Designing a minibinder against Pseudomonas quinone oxidoreductase 2

The target is quinone oxidoreductase 2 from Pseudomonas.

Target sequence: MGKVLITGASGKLGSAVVRSLVTKVSAADVVAMVRDTSKAQRLVDLGVEIRSGDYMNFESLVSAFAGVEKLYLVSAVAFSDRVQQHKNVIDAARMAGVRHVIYTSIQRISDDFCPIEGVTASDLETEALLKSSGLDYTIVRHPLYADVLPMYIGDDAAKEGFSAPAGQGRVPLTNIDELAEGGAVLLSQSGHEHRVYLLNSGQAWSFAEIAAALSRMTGKAIGYQPISNEAFIAAREAEGWPAHVANFLGGWFNAIEKGAFDQTSRTLEELIGRKPKGLEAIIRDAFKL

Starting binder: MSEKVLRFFNKFSRSVLSFKRYMKDLYGEDALDFLFKTFPPGIDSKEEREAFREFWDSLDELD

Co-folded model of the target and the binder:
Amino acid sequence: MGKVLITGASGKLGSAVVRSLVTKVSAADVVAMVRDTSKAQRLVDLGVEIRSGDYMNFESLVSAFAGVEKLYLVSAVAFSDRVQQHKNVIDAARMAGVRHVIYTSIQRISDDFCPIEGVTASDLETEALLKSSGLDYTIVRHPLYADVLPMYIGDDAAKEGFSAPAGQGRVPLTNIDELAEGGAVLLSQSGHEHRVYLLNSGQAWSFAEIAAALSRMTGKAIGYQPISNEAFIAAREAEGWPAHVANFLGGWFNAIEKGAFDQTSRTLEELIGRKPKGLEAIIRDAFKL
Amino acid sequence: MSEKVLRFFNKFSRSVLSFKRYMKDLYGEDALDFLFKTFPPGIDSKEEREAFREFWDSLDELD
């Protein structure tokens, strides 16, 4: 079996894929790519090979991909040179003889419905580059990660309630660990070439339902107050948030409010062989209840 | 340092600490690059920007 490489392995998704993958294949066949190997001890402890690679350094990628058959491309951080970074990885994968690339893209209803600045356009362009690359590809479209729900509604939401510009929009909140397990299954199996998968928890919840779950779990009257997108951005700026970051989160909420994340899929359930976590388990983890 | 400036950084540091934690979790070593590329115009003086950078770097010591 050729080696399987996970890019971005220092981040939450990439490291979770590595952890899941070593339960499915030999750790000797797994390569974790990080920019700074001196900070990779938790990955070393898993028994995987560590390689240095930087999405902006083409030569480093070609070297890192030597002997790699399958590659999990964790999408680069928002407001980076995302398309250039992804193009470098795809081109290096071709040059090194990689056969199959899995790319983590964004859930959307359609390409032009409520695009999220810094994310949607670059994901679209990356999907197109990958599809035209000559490599076998799998595209997984991911939802809003449940793990960062407190970043959107506040760390104190479980105590004080929250305001958000989500209207009656629904989100299929999904834990990164379960999405990573889906990725590990795809990496460990054949037959997923030239597929576009929507991966999410299979259930979508309104923010009123999130508040109701918080109330049940804490025994407090936790409320959700819908506000305008403009009020949300102004409140974050008043708290000292960078304007671009406040607008970025506002873009996610605009998409949520308009129903861009309402669609669910059973594909993740099928891949991992069980129903993904429900709302109470998600909230318990996210707010450390 | 004035009480007003301390309150500004205390308020900012709680919000920024939370954001830093989630970004660091998500993106690992790339998180700081993201924040500096989005460094806010609402921190207007050279002195404030330097204080923010020093504070941001110190957050790794608070974990």

All structures and binding effects described here are computed predictions, and none has been measured.

1. The first candidate is S18G/F34Y. In the starting binder, S18 on helix 2 hydrogen bonds to target D155, and F34 on helix 3 rests against target V77, A78, F79 and V245. With these changes, the predicted complex appears far less stable, so the starting design remains the baseline. No reliable pose emerges, leaving no new contacts to inspect. Glycine gives up a hydrogen-bonding group and tends to weaken helices, while tyrosine brings a hydroxyl to a greasy patch. Either could be responsible.

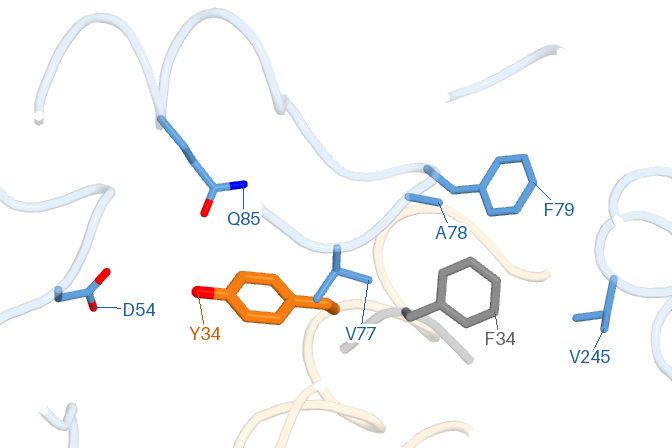
F34Y near target V77, A78, F79 and V245, with the old side chain in gray, the new one in orange and target residues in blue. Dashes in these pictures mark polar contacts in a single prediction; the text follows the consensus of the predictions, so the two can differ.

2. Next is S15Y/E29L. Binder S15, on helix 2, touches and hydrogen bonds to target W241. E29, on helix 3, lies against target S10 and R35 and hydrogen bonds to the backbone of R35 and D36. Predicted binding after these changes is reduced, and the baseline stays. Again the model cannot place the binder with confidence. Tyrosine may be too big for the serine's spot, and leucine cannot accept hydrogen bonds as glutamate does, but the two effects can't be separated.

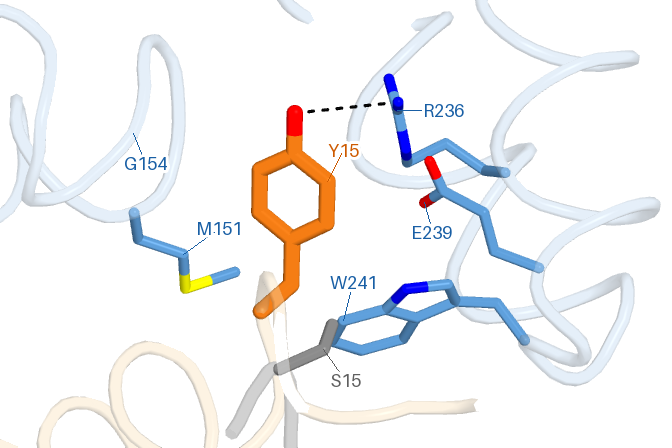
S15Y with target M151, E239 and W241.

3. K20M/Y27H/K37R changes two positions on helix 2 and one on helix 3. Binder K20 has no lasting target contact, Y27 sits against target V77, and K37 only grazes target F79, S80 and D81. In predicted binding, the advantage goes to the candidate by a wide margin, and it becomes the baseline. H27 still meets V77, neither M20 nor R37 holds a steady contact, and binder E29 actually loses its packing on R35 and its hydrogen bonds to the R35 and D36 backbone. The contacts don't explain the gain, and no single change can take the credit.

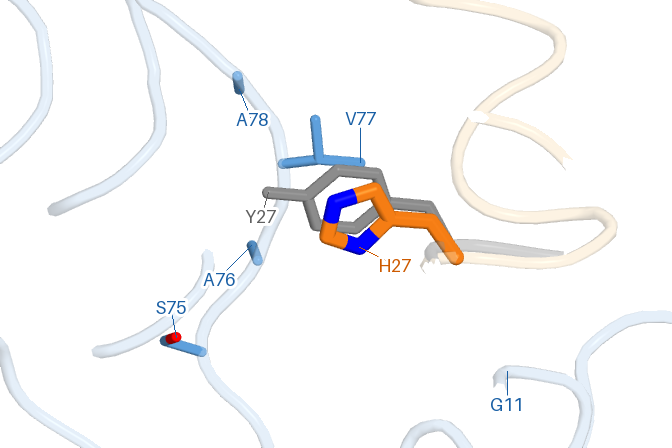
Y27H with target G11, V77 and A78.

4. In S13T/L26G, the binder's loop residue S13 starts out hydrogen bonded to the backbone of target E239. L26, on helix 2, leans on target Y145 and V148 and makes a backbone hydrogen bond with target K12. The computed strength of binding holds about level, so neither change is kept. T13 retains the hydrogen bond and adds packing on E239, while G26 keeps only the backbone bond. Target R35 loses its salt bridge with binder D33 and gains packing from binder D30. The leucine side chain may be dispensable, or threonine may offset its loss.

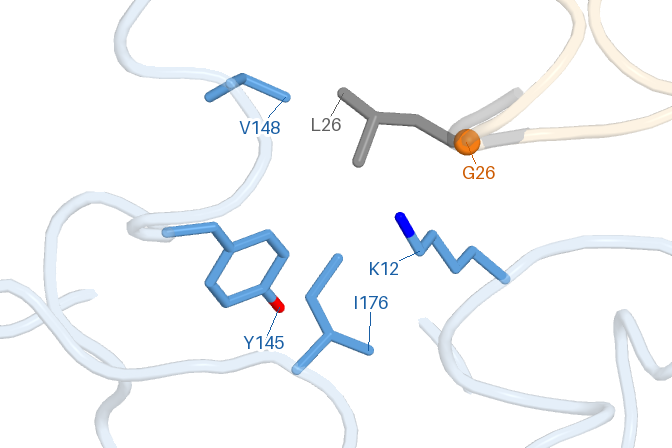
L26G with target K12, Y145 and V148.

5. F19Y/R21H falls entirely on helix 2. Binder F19 nestles against target M151, W241 and V245, while R21 has no regular partner on the target. The modelled complex looks about as stable as the baseline, which stands. Y19 touches the same residues and H21 stays out of contact. Elsewhere, binder V16 reaches target G240 and binder T38 settles against target P242. The patch around position 19 seems to tolerate a hydroxyl, probably because the ring still covers the same nonpolar surface.

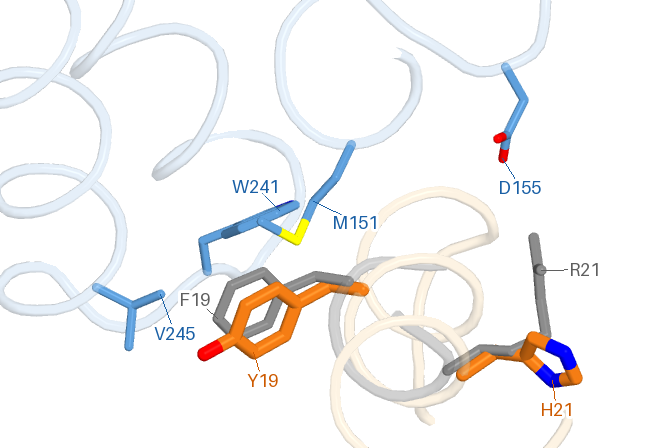
F19Y and R21H with target M151, D155, W241 and V245.

6. Now take H27E/T38N/L62E. Binder H27 contacts target V77, T38 on helix 3 just brushes target P242, H244 and V245, and L62 on helix 4 has no steady contact. Predicted binding is essentially unchanged, and the baseline is retained. E27 still touches V77, N38 packs against H244 and hydrogen bonds to it, and E62 stays uninvolved. Binder S13 also gains packing on target E239, and binder E29 a backbone hydrogen bond to target S10. Asparagine's amide looks like a reasonable partner for histidine, but this combination brings no net benefit.

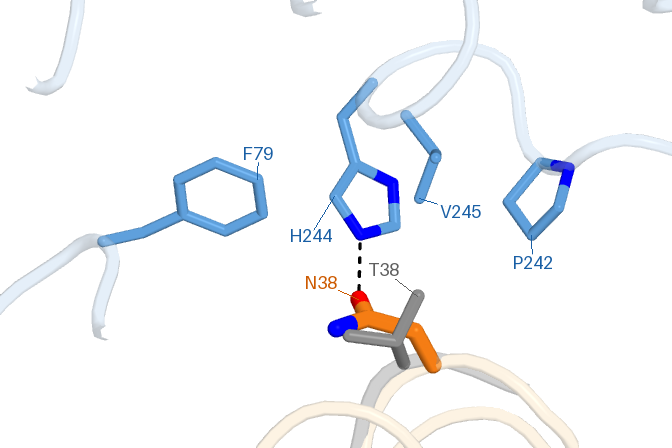
T38N with target F79, P242, H244 and V245.

7. I43S/R49Y alters a binder loop and helix 4, at positions where neither original residue engages the target consistently. Against the baseline, the candidate has the predicted advantage, and both changes are carried forward. S43 and Y49 make no steady contact either. Binder S13 gains packing on target E239 and E29 a backbone hydrogen bond to target S10, but those also appear in candidate 6, which only ties. An indirect effect on the binder's own fold is plausible, though the contacts can't establish it.

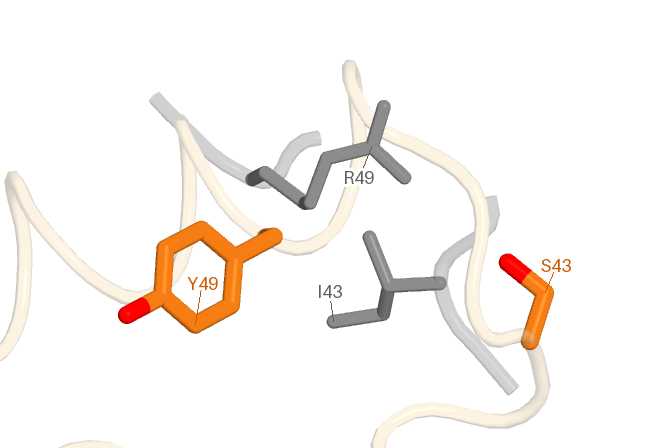
I43S and R49Y, with no target residue near enough to draw.

8. The next pair is D25I/F39L. Binder D25, on helix 2, forms a salt bridge with target K12, and F39, in the loop after helix 3, covers target P242 and V245. The expected strength of binding stays roughly where it was, so the baseline carries on. I25 packs against K12 and hydrogen bonds to it backbone to backbone. L39 reaches only P242, and binder T38 picks up target H244. Lysine has a long hydrocarbon stem, so nonpolar packing may stand in for the charge pair.

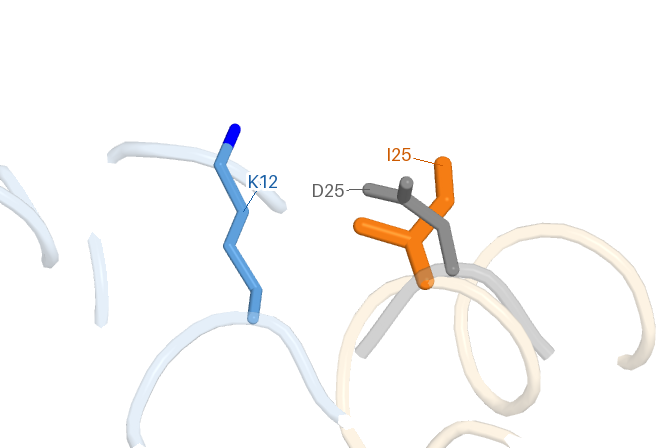
D25I with target K12.

9. S15I/L26D returns to helix 2. At this point binder S15 hydrogen bonds to target E239 and W241 and lies against W241, while L26 has its backbone bond to target K12 and its packing on Y145 and V148. The predicted complex appears far less stable than the baseline, and the pair is dropped. I15 touches E239 and W241 without hydrogen bonding, and D26 keeps only the backbone bond. Binder S13 loses its packing on E239, while E29 gains a backbone bond to target R35. Glycine at 26 is tolerated in candidate 4, so lost leucine packing is an unlikely explanation by itself. The better suspects are a charge beside a nonpolar patch and the missing serine hydroxyl, which would also fit candidate 2.

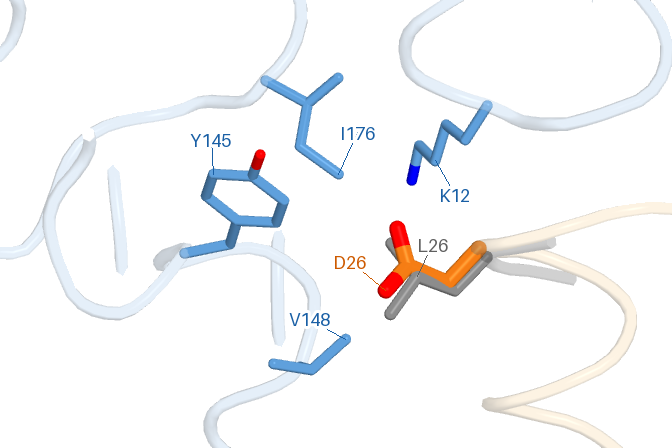
L26D with target K12, Y145, V148 and I176.

10. K11R/M20F swaps residues on binder helices 1 and 2, neither of which has a persistent target contact. Computed binding is about the same afterward, and the baseline doesn't move. R11 and F20 also remain uninvolved, although binder F39 now touches target W241. Both swaps preserve the general character of a side chain that isn't working at the interface, which probably explains the small effect.

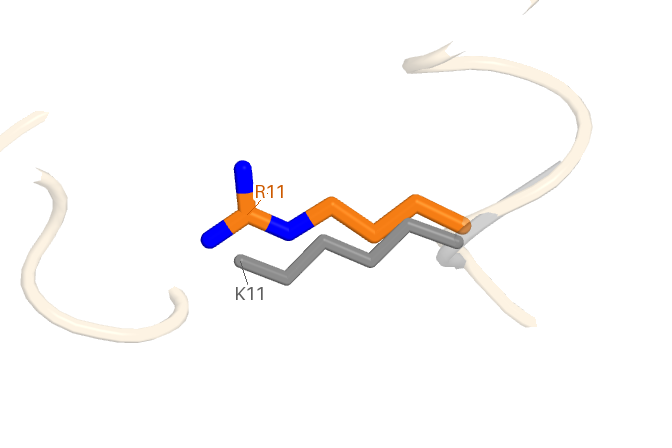
K11R, with no target residue within drawing range.

11. With S13K/H27Y, the residues replaced are binder S13, which packs on target E239 and hydrogen bonds to its backbone, and H27, which sits on target V77. The predicted comparison with the baseline is a tie, and neither change is adopted. K13 keeps the packing but loses the hydrogen bond, and no salt bridge to E239 appears. Y27 meets V77 as before. Since restoring tyrosine has no evident cost here, Y27H is unlikely to account alone for the gain in candidate 3.

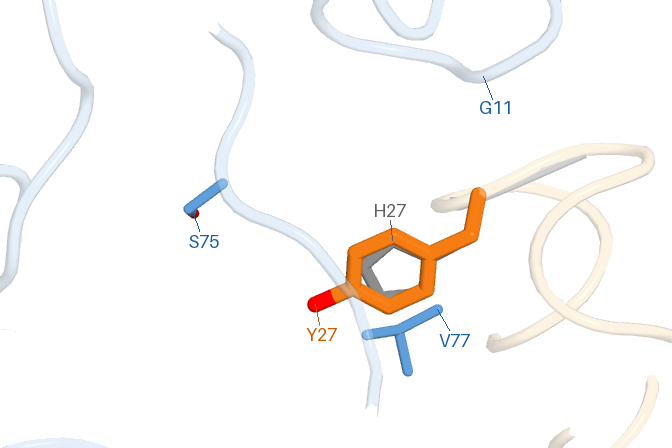
H27Y with target G11, S75 and V77.

12. F19L/D33E involves binder F19, on target M151, W241 and V245, and D33 on helix 3, salt bridged to target R35. The modelled strength of binding persists at about the same level, leaving the baseline in place. L19 keeps M151 and W241 but loses V245, and E33 only skims R35. Binder S15 shifts its packing from W241 to target E239, S13 loses its packing there, and V16 reaches target G240. Apparently position 19 needn't be aromatic, and the D33 salt bridge is expendable, as candidate 4 also suggests.

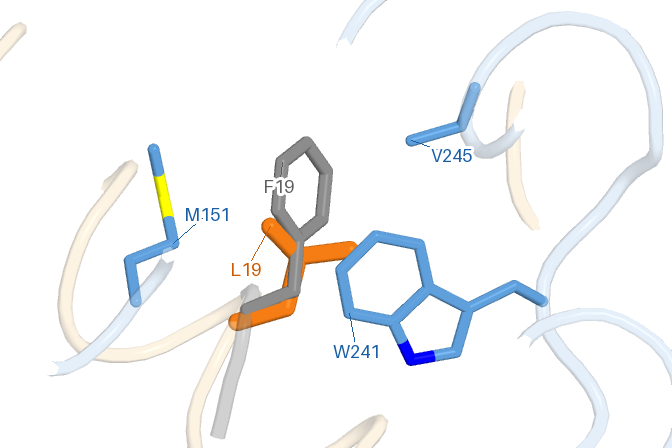
F19L with target M151, W241 and V245.

13. In T38N/W56F, binder T38 begins in only glancing contact with target F79, P242, H244 and V245, and W56 on helix 4 has no steady contact. The predicted complex appears more stable, and this becomes the baseline. N38 packs against F79 and H244 and hydrogen bonds to H244. F56 stays off the target, while binder F19 extends to target L249. The amide plausibly firms up a loose edge of the interface. However, T38N makes the same hydrogen bond in candidate 6 without a gain, so W56F or the accompanying residues may matter as much.

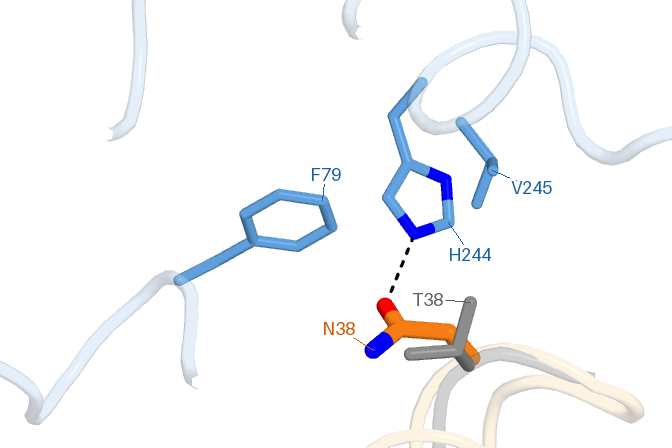
T38N with target F79, H244 and V245.

14. V16Y/F19L changes neighbors on binder helix 2. V16 rests on target W241, and F19 on target M151, W241, V245 and L249. Predicted binding is reduced, so the baseline is kept. Y16 touches W241 and P242, and L19 keeps the phenylalanine's partners. Binder D30 gains a salt bridge with target R35, but binder F39 loses its contact with P242. F19L is tolerated in candidate 12, on an earlier baseline, so the likelier cause is the bulky tyrosine crowding F39 away from P242.

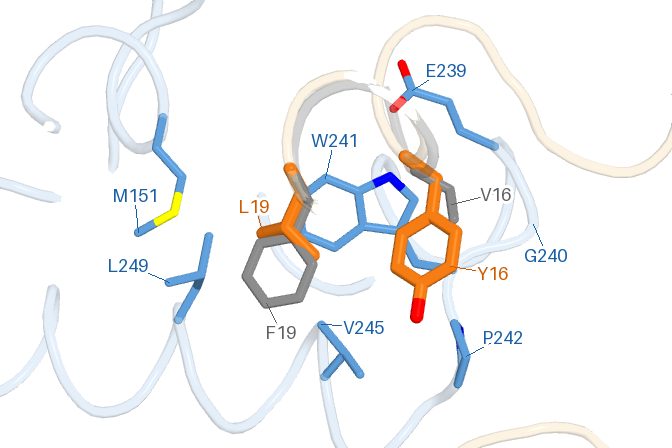
V16Y and F19L with target M151, W241, P242, V245 and L249.

The best design overall is candidate 13, which carries K20M/Y27H/K37R/I43S/R49Y/T38N/W56F. It is predicted to bind far better than the start, with a confidently modelled interface.

Final binder: MSEKVLRFFNKFSRSVLSFMRYMKDLHGEDALDFLFRNFPPGSDSKEEYEAFREFFDSLDELD

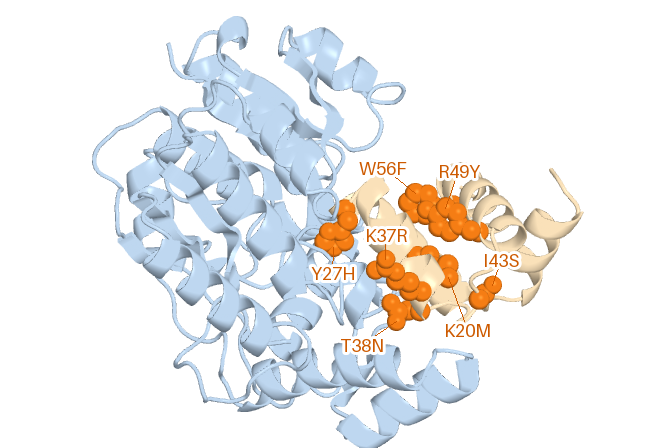
The whole final complex, with the target in pale blue, the binder in pale orange and side chains that differ from the start as orange spheres.

For this target, the predictions favor a nonpolar core supplied by binder helices 2 and 3. Position 19 takes a large, mostly hydrophobic side chain against target M151, W241, V245 and L249, with phenylalanine retained and tyrosine or leucine tolerated. Binder F34 covers target V77, A78 and F79, and binder F39 covers P242 and V245. Binder Y22, never varied, lies on target V148, P150 and M151 and hydrogen bonds to D155.

Around that core, the models favor small side chains and hydrogen-bonding groups: binder S15 at target E239 and W241, a compact V16 on W241, S18 at D155, N38 at H244, and E29 at the backbone of R35 and D36. The final model also has salt bridges from binder D25, D33, R37 and D57 to target K12, R35, D81 and K39, respectively, though those from D25 and D33 look optional. Binder positions 13 and 27 are permissive, and positions off the interface are worth varying, since every predicted gain includes some.

The changes to avoid are bulky replacements for binder S15 or V16, aspartate at 26, leucine at 29, and the S18G/F34Y pair. Each warning comes from changes made together, so the blame on any single residue remains an inference.